# Mutating a nanobody against a Sulfurimonas Hpt domain

The target is a Sulfurimonas protein containing a signal transduction histidine kinase phosphotransfer (Hpt) domain.

Target sequence: MPILTPDYSTINHEEMASAIGLKIKHIPILINSFLNETPPILIVLEEGIKDRNYSNIKAHAHAIKGSAGNLRFDEIYEMSKELEFAGSDAKEDFEYEAYLQAIKDAIATISAV

Starting nanobody, numbered sequentially: EVQLVESGGGLVQPGGSLRLSCAASGFTSSIFLMGWFRQAPGQEREFVALIIIRTGMTDYSDSAKGRFTISRDNAKNTVYLQMNSLKPEDTGVYFCAAIARDGRGPDGPYERYWGQGTQVTVSS

Predicted complex (target, then binder):
Amino acid sequence: MPILTPDYSTINHEEMASAIGLKIKHIPILINSFLNETPPILIVLEEGIKDRNYSNIKAHAHAIKGSAGNLRFDEIYEMSKELEFAGSDAKEDFEYEAYLQAIKDAIATISAV
Amino acid sequence: EVQLVESGGGLVQPGGSLRLSCAASGFTSSIFLMGWFRQAPGQEREFVALIIIRTGMTDYSDSAKGRFTISRDNAKNTVYLQMNSLKPEDTGVYFCAAIARDGRGPDGPYERYWGQGTQVTVSS
């Protein structure tokens, strides 16, 4: 699975609301919830990567995957899934730092509203 | 089997309070959010409150703001709606709702679940 470089700066709120089954006015709440949740998770994930703490890598990648999946941030979801599997298998030769940076970059494209 | 079971409805005088509960069970997918909707006779079901399960962030309808509080108890897999300063126009059937994702991947549909509802009647 290659590292992905999505750009989420143009999220269609009406399409997201329709897919979820909510009114469009609720979408900013959901996006802001994601943006508030992920920085602390990324900090702990980065520490786990530095220490090669595979249990922490698995757990925190899993958390990002779940949150991204809720809003159909598919590329963040898929990269977090690869990180989670790598941590679950305690893979020594996985590009943990590159995947973490790609996830951070992808999240940075999401506009707060 | 996925179930949402509401409780706590009843008859109350104007200005009174009720606390609704919704116990969730049988979910194999992660619950994204839970909420409360209400329906008066002859009306469409309307949004009251929601809570995002992972963060606890909440949102309310204009009619609920300042009077109703949604909360959750993660250990009991339960959400609550504390309703204060009740008015006759709050009368209706209150439905618990949950939105979850199929655990098979990002392409799975959103799974929406409803409880059977609990009656709230605000009358003298």

All structures here, and all verdicts on whether a mutation strengthens, weakens or preserves binding, are computed rather than measured.

## Threonine in place of Gly103

What does a side chain do at the binder's Gly103, a CDR3 position with no lasting target contact?

Predicted binding is weaker, so the starting design remains the baseline. Thr103 finds no steady partner either. Binder Met57 gains target Asn32 while binder Arg101 loses target Asn70, an exchange that offers no clear explanation.

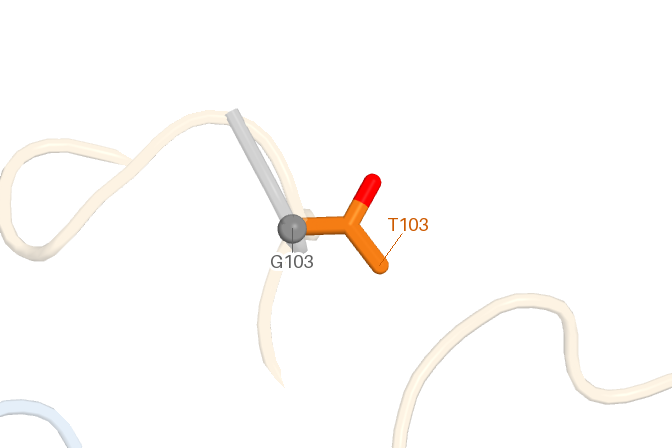
Threonine (orange) in place of Gly103 (gray), with no target residue (blue in other close-ups) near enough to draw. These views use one predicted model apiece and draw its polar contacts as dashes; a bond that most other predictions lack is treated as absent in the text.

## Serine in place of Leu50, tyrosines in place of Ile99 and Arg101

Binder Leu50 touches target His26, Ile99 meets target Ile20 and Leu22, and Arg101 contacts target Gly69 and Asn70. How does replacing them play out?

Predicted affinity is much lower, and the binder cannot be placed reliably. Lost packing or crowding by the rings could be responsible.

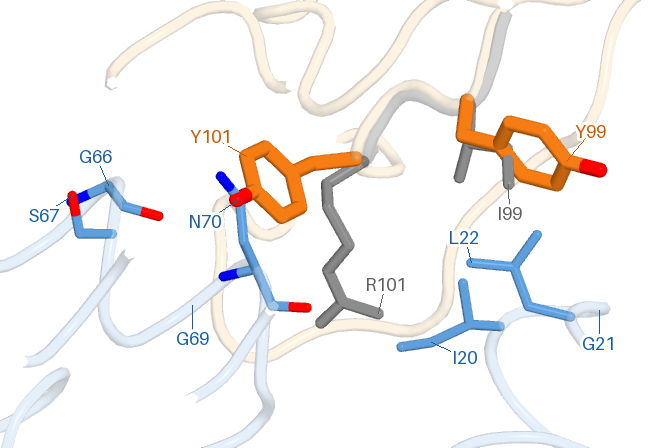
Tyrosines in place of Ile99 and Arg101, overlaid on the baseline pose near target Ile20, Leu22 and Asn70.

## Valine in place of Ile52

In CDR2, Ile52 rests against target Ile29 and Leu30. Does removing one carbon matter?

Predicted binding is essentially unchanged, and the baseline stays. Val52 only grazes target Leu30 and Ser33, suggesting that the extra packing of isoleucine contributes little.

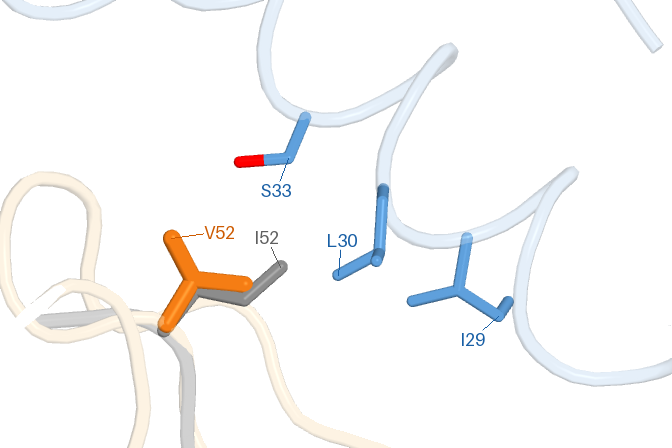
Valine in place of Ile52, beside target Ile29, Leu30 and Ser33.

## Leucine in place of Phe32, glycine in place of Thr55, threonine in place of Gly103

CDR1's Phe32 lies against target Leu30, Asn70 and Leu71, CDR2's Thr55 hydrogen-bonds to target Ser33, and Gly103 has no steady partner. What follows when all three change?

The step is computed to be strongly unfavorable, leaving no dependable model of the complex. Losing both an aromatic ring and a hydrogen bond may contribute.

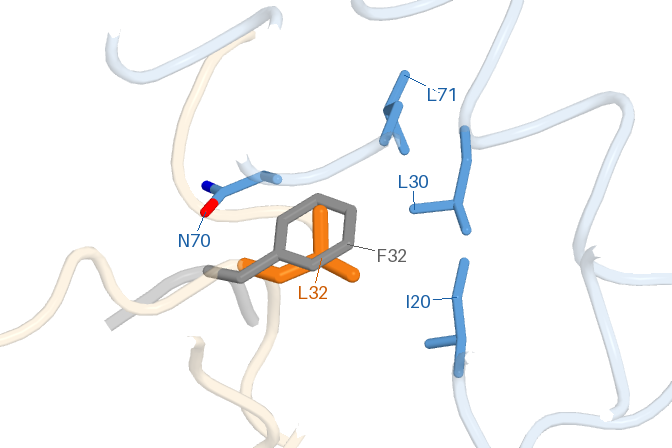
Leucine in place of Phe32, near target Ile20, Leu30, Asn70 and Leu71.

## Leucine in place of Ile99

CDR3's Ile99 touches target Ile20 and Leu22. How does its isomer fare?

Predicted binding is much weaker, and the binder's placement becomes uncertain. Leucine branches farther from the backbone, which may fit poorly in this version of the loop.

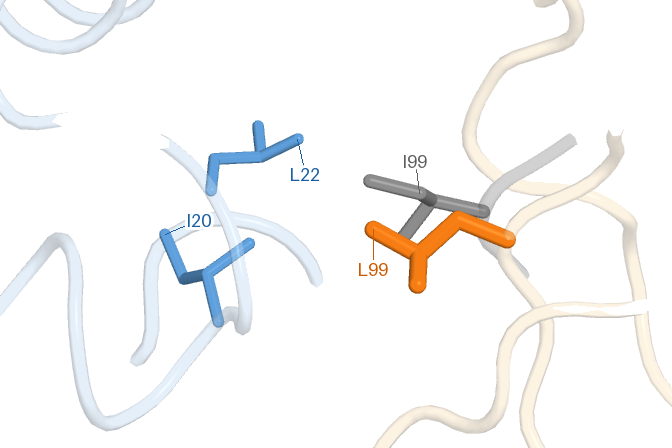
Leucine in place of Ile99, beside target Ile20 and Leu22.

## Alanine in place of Thr58, threonine in place of Gly103, serine in place of Arg104

None of these binder residues holds a steady target contact. What comes of changing them together?

Predicted affinity is much higher, and this becomes the baseline. The backbones of Thr103 and Ser104 hydrogen-bond to target Tyr77, Thr103 rests on target Gly69, and Ala58 brushes target Ile29. Since Thr103 alone is computed to be unfavorable, its companions probably help CDR3 settle against the target.

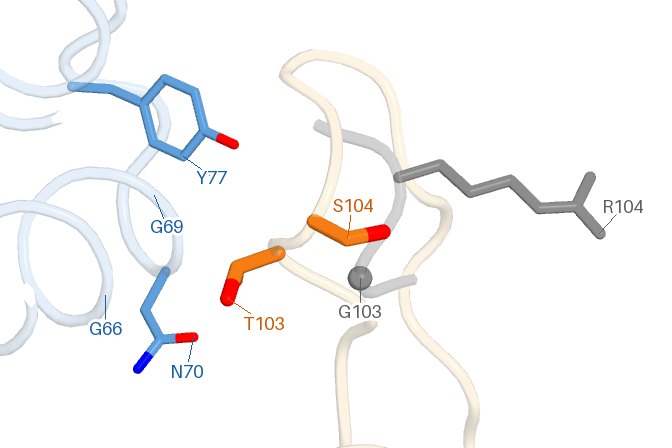
Threonine in place of Gly103 and serine in place of Arg104, near target Gly66, Gly69 and Tyr77.

## Valine in place of Ile52, leucine in place of Ile99, asparagine in place of Gly105

Binder Ile52 contacts target Ile29 and Leu30, Ile99 contacts target Ile20 and Leu22, and Gly105 skims target Tyr77. How does this combination compare?

Predicted binding is stronger, and all three mutations carry forward. Val52 sits against target Ser33, while Leu99 and Asn105 only graze target Ile20 and Tyr77, respectively. Binder Thr103 shifts from target Gly69 to Gly66, and binder Phe47 reaches target Lys25. No single cause stands out, but the effect of Leu99 apparently depends on the surrounding sequence.

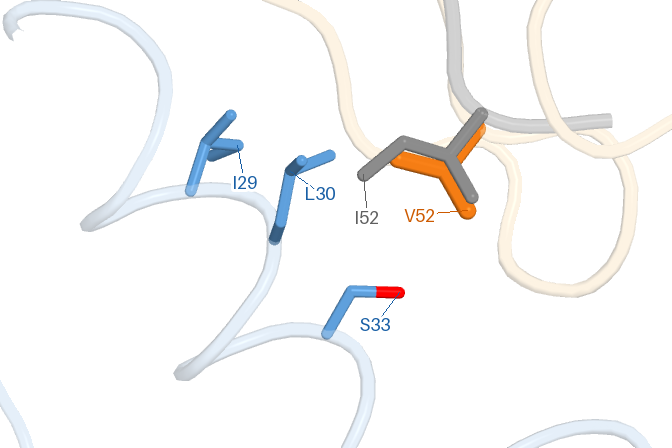
Valine in place of Ile52, near target Ile29, Leu30 and Ser33.

## Threonine in place of Leu33, glycine in place of Thr55, aspartate in place of Met57

Binder Leu33 touches target Leu22 and Leu30, Thr55 bonds to target Ser33, and Met57 lies along target Ile29, Asn32, Ser33 and Asn36. What do smaller residues do here?

They give much lower predicted affinity and no trustworthy arrangement. The likely cost is lost packing along this target helix.

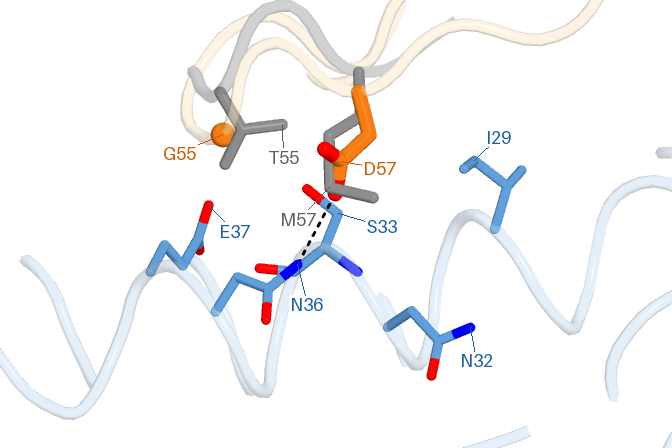
Aspartate in place of Met57 and glycine in place of Thr55, near target Ile29, Ser33 and Glu37.

## Leucine in place of Arg54, aspartate in place of Asn105, phenylalanine in place of Tyr110

Binder Arg54 forms a salt bridge with target Glu37, and Asn105 brushes target Tyr77. Binder Tyr110 covers target Ala19, Ile20 and Asn70, hydrogen-bonding to the Asn70 backbone. What does altering these polar groups do?

The step is computed to be highly unfavorable, with the docking unresolved. Removing the positive charge or the tyrosine hydroxyl could explain it, as could the added negative charge.

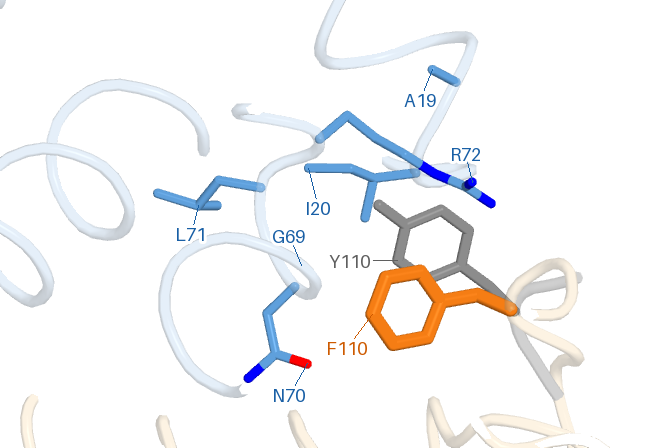
Phenylalanine in place of Tyr110, near target Ala19, Ile20 and Asn70.

## Asparagine in place of Arg54, glutamine in place of Met57, leucine in place of Tyr110

Binder Arg54 pairs with target Glu37, Met57 follows the same helix, and Tyr110 bonds to target Asn70. How do two amides and a leucine compare?

Predicted binding is much weaker. Asn54 and Gln57 hydrogen-bond to target Glu37 and Asn36, respectively, but the salt bridge is gone and Leu110 retains only packing against target Asn70. The new hydrogen bonds apparently cannot offset the losses.

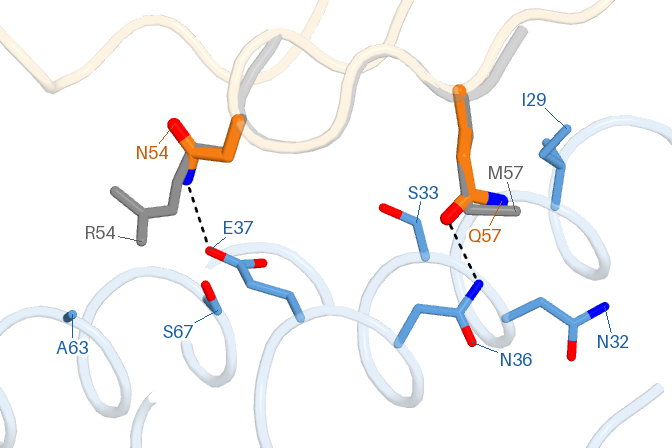
Glutamine in place of Met57 and asparagine in place of Arg54, near target Ser33, Asn36 and Glu37.

## Isoleucines in place of Ala58 and Gly108, threonine in place of Asp59

Binder Ala58 grazes target Ile29, Asp59 hydrogen-bonds to target His26, and Gly108's backbone bonds to target Arg72. What effect do beta-branched residues have?

Predicted affinity is far lower, and no reliable complex emerges. These side chains may restrict the backbone, and threonine also removes a charge from beside target His26.

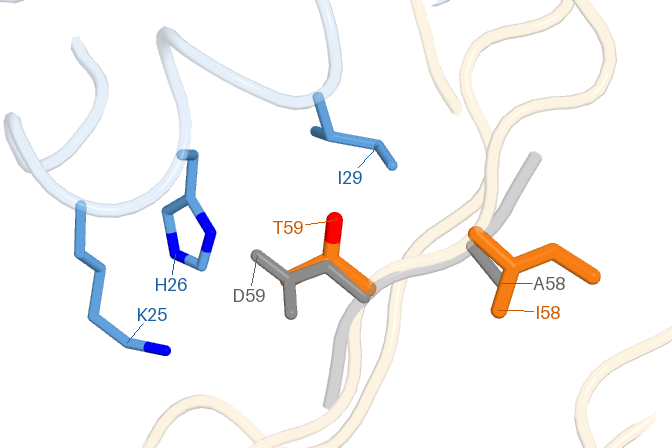
Threonine in place of Asp59 and isoleucine in place of Ala58, overlaid on the baseline pose near target Lys25, His26 and Ile29.

## Glutamate in place of Phe32, lysine in place of Met57, isoleucine in place of Thr103

Binder Phe32 meets target Leu30 and Leu71, Met57 covers target Ile29, and Thr103 contacts target Gly66 and Tyr77. How does the interface respond?

Predicted binding is far weaker, with no clear binding orientation. Placing charges against hydrophobic target residues is a plausible cause.

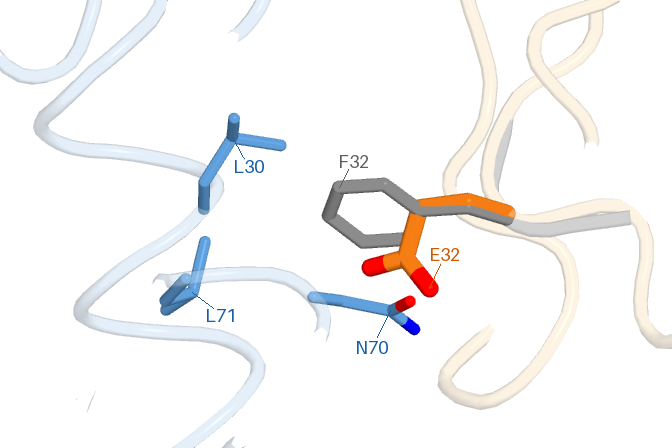
Glutamate in place of Phe32, overlaid on the baseline pose near target Leu30, Asn70 and Leu71.

## Tyrosine in place of Thr55, tryptophan in place of Met57, isoleucine in place of Tyr110

Binder Thr55 and Met57 both touch target Ser33, while Tyr110 bonds to target Asn70. What if CDR2 gains rings and CDR3 gives one up?

This is computed to be strongly unfavorable, and the contacts cannot be assigned. The rings may crowd the helix, and isoleucine lacks tyrosine's hydroxyl.

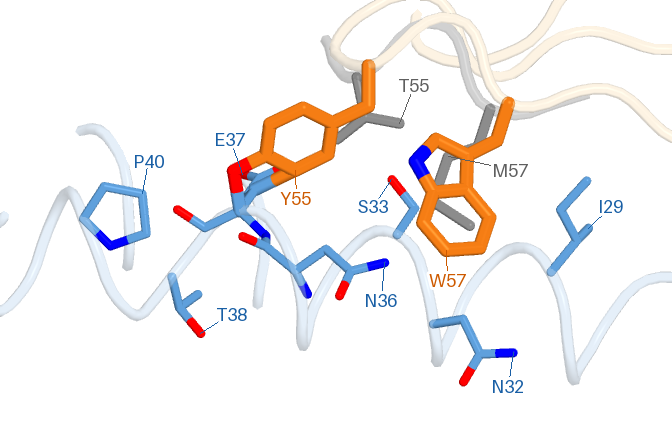
Tryptophan in place of Met57 and tyrosine in place of Thr55, near target Ser33, Asn36 and Glu37.

## Lysine in place of Leu33, alanine in place of Leu50, asparagine in place of Thr55

Binder Leu33 touches target Leu22 and Leu30, Leu50 meets target His26, and Thr55 bonds to target Ser33. Where does this step lead?

Predicted affinity is much lower, without a credible placement. Burying lysine among leucines while trimming nearby packing is probably costly.

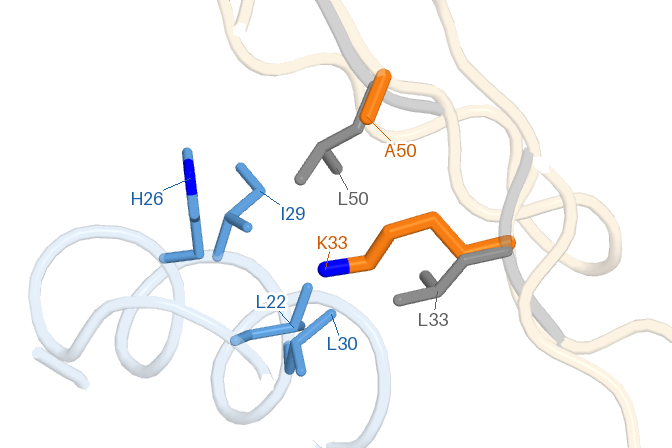
Lysine in place of Leu33 and alanine in place of Leu50, overlaid on the baseline pose near target Leu22, His26 and Leu30.

## Tryptophan in place of Phe32, arginine in place of Met57, isoleucine in place of Asp59

Binder Phe32 contacts target Leu30, Asn70 and Leu71, Met57 stretches from target Ile29 to Asn36, and Asp59 bonds to target His26. What do bulkier residues bring?

Predicted binding is much weaker. Trp32 adds target Ile20, and Ile59 spreads over target Leu22, His26, Ile29 and Leu30. However, Arg57 keeps only target Ile29, and binder Leu33 loses both target leucines. The new packing may displace more useful contacts.

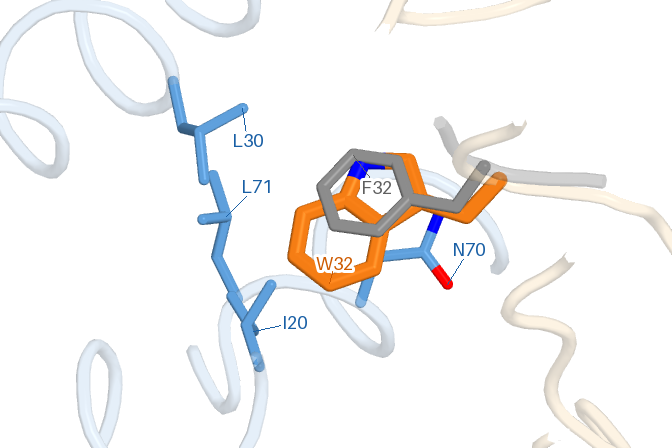
Tryptophan in place of Phe32, near target Ile20, Leu30, Asn70 and Leu71.

## Aspartate in place of Met57, prolines in place of Asn105 and Tyr110

Binder Met57 lines the helix around target Ser33, Asn105 skims target Tyr77, and Tyr110 bonds to target Asn70. How do an acid and two prolines fare?

Predicted affinity is far lower. Asp57 hydrogen-bonds to target Ser33, but Pro110 lacks the bond to target Asn70, and binder Ser104 loses its bond to target Tyr77. The prolines may distort CDR3.

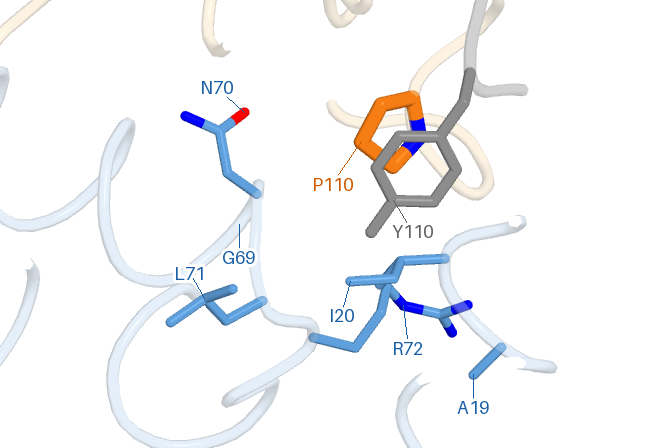
Proline in place of Tyr110, near target Ala19, Ile20 and Asn70.

## Isoleucine in place of Pro106

CDR3's Pro106 rests on target Tyr77. What happens when a branched chain replaces its ring?

The mutation is computed to be favorable and joins the baseline. Ile106 contacts target Asp74, Tyr77 and Glu78. Target Arg72 trades its hydrogen bond with binder Gly108 for a salt bridge with binder Asp107. Broader packing and a freer backbone may both help.

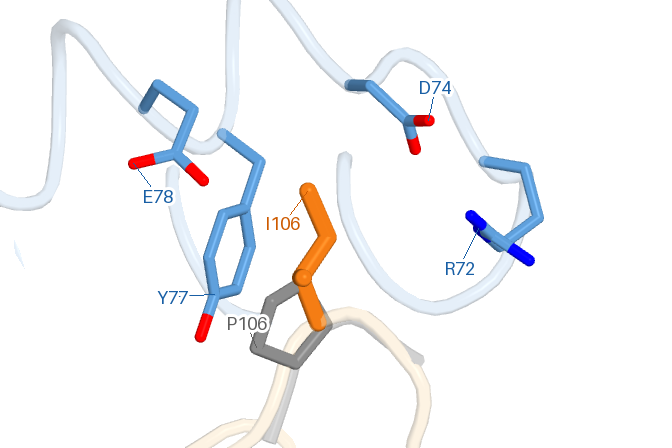
Isoleucine in place of Pro106, near target Arg72, Asp74, Tyr77 and Glu78.

## Methionine in place of Tyr110

Binder Tyr110 still covers target Ala19, Ile20 and Asn70, bonding to the Asn70 backbone. How does a flexible hydrophobic chain compare?

Predicted binding is much weaker, so tyrosine stays. Met110 touches only target Asn70, without the hydrogen bond, and binder Thr103 loses target Gly66 and Tyr77. This lone mutation suggests that tyrosine anchors the wider loop.

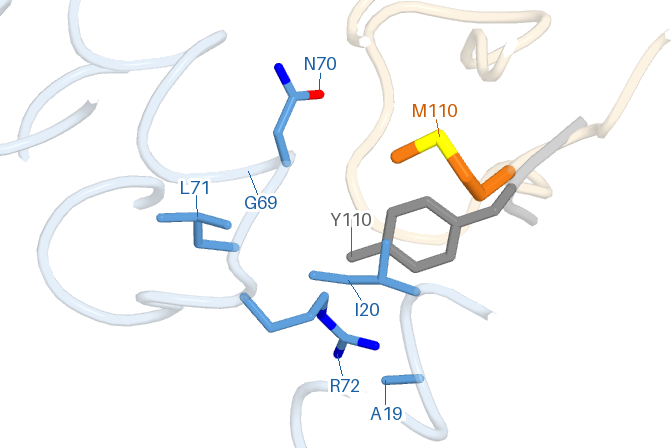
Methionine in place of Tyr110, near target Ala19, Ile20 and Asn70.

## The resulting design

The best design carries Val52, Ala58, Leu99, Thr103, Ser104, Asn105 and Ile106, and its predicted binding is much stronger than the starting nanobody's.

Final sequence: EVQLVESGGGLVQPGGSLRLSCAASGFTSSIFLMGWFRQAPGQEREFVALIVIRTGMADYSDSAKGRFTISRDNAKNTVYLQMNSLKPEDTGVYFCAALARDTSNIDGPYERYWGQGTQVTVSS

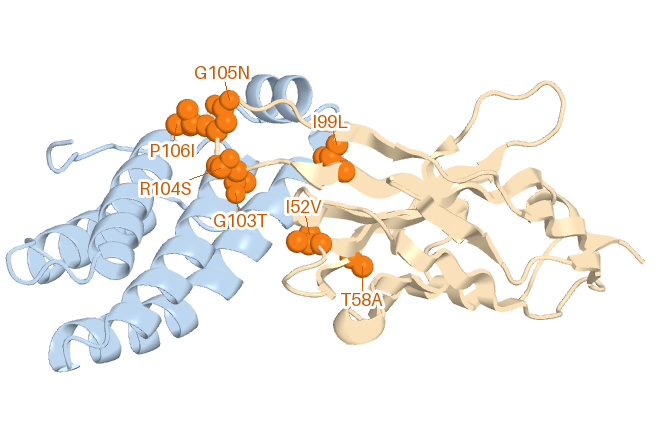
The final complex, with the target pale blue, the binder pale orange and mutated side chains as orange spheres.

## What this target wants

The predictions favor tyrosine at binder position 110, offering a ring to target Ala19 and Ile20 and a hydrogen bond to the Asn70 backbone. They also favor isoleucine at 106 and a CDR3 whose backbone at 103 and 104 reaches target Tyr77.

Other preferences rest on combined mutations and are less certain. Hydrophobic Phe32, Leu33, Leu50 and Met57 on the binder suit the target surface formed by Leu22, His26, Ile29, Leu30 and Leu71. Around it, the predictions favor arginine at 54 for target Glu37, threonine at 55 for target Ser33, and aspartate at 59 for target Lys25 and His26.

They disfavor combinations that put charges at binder positions 32, 33 or 57, large rings at 55 and 57, or prolines at 105 and 110. Even a conservative mutation, such as leucine at 99, needs judging in the sequence that will carry it.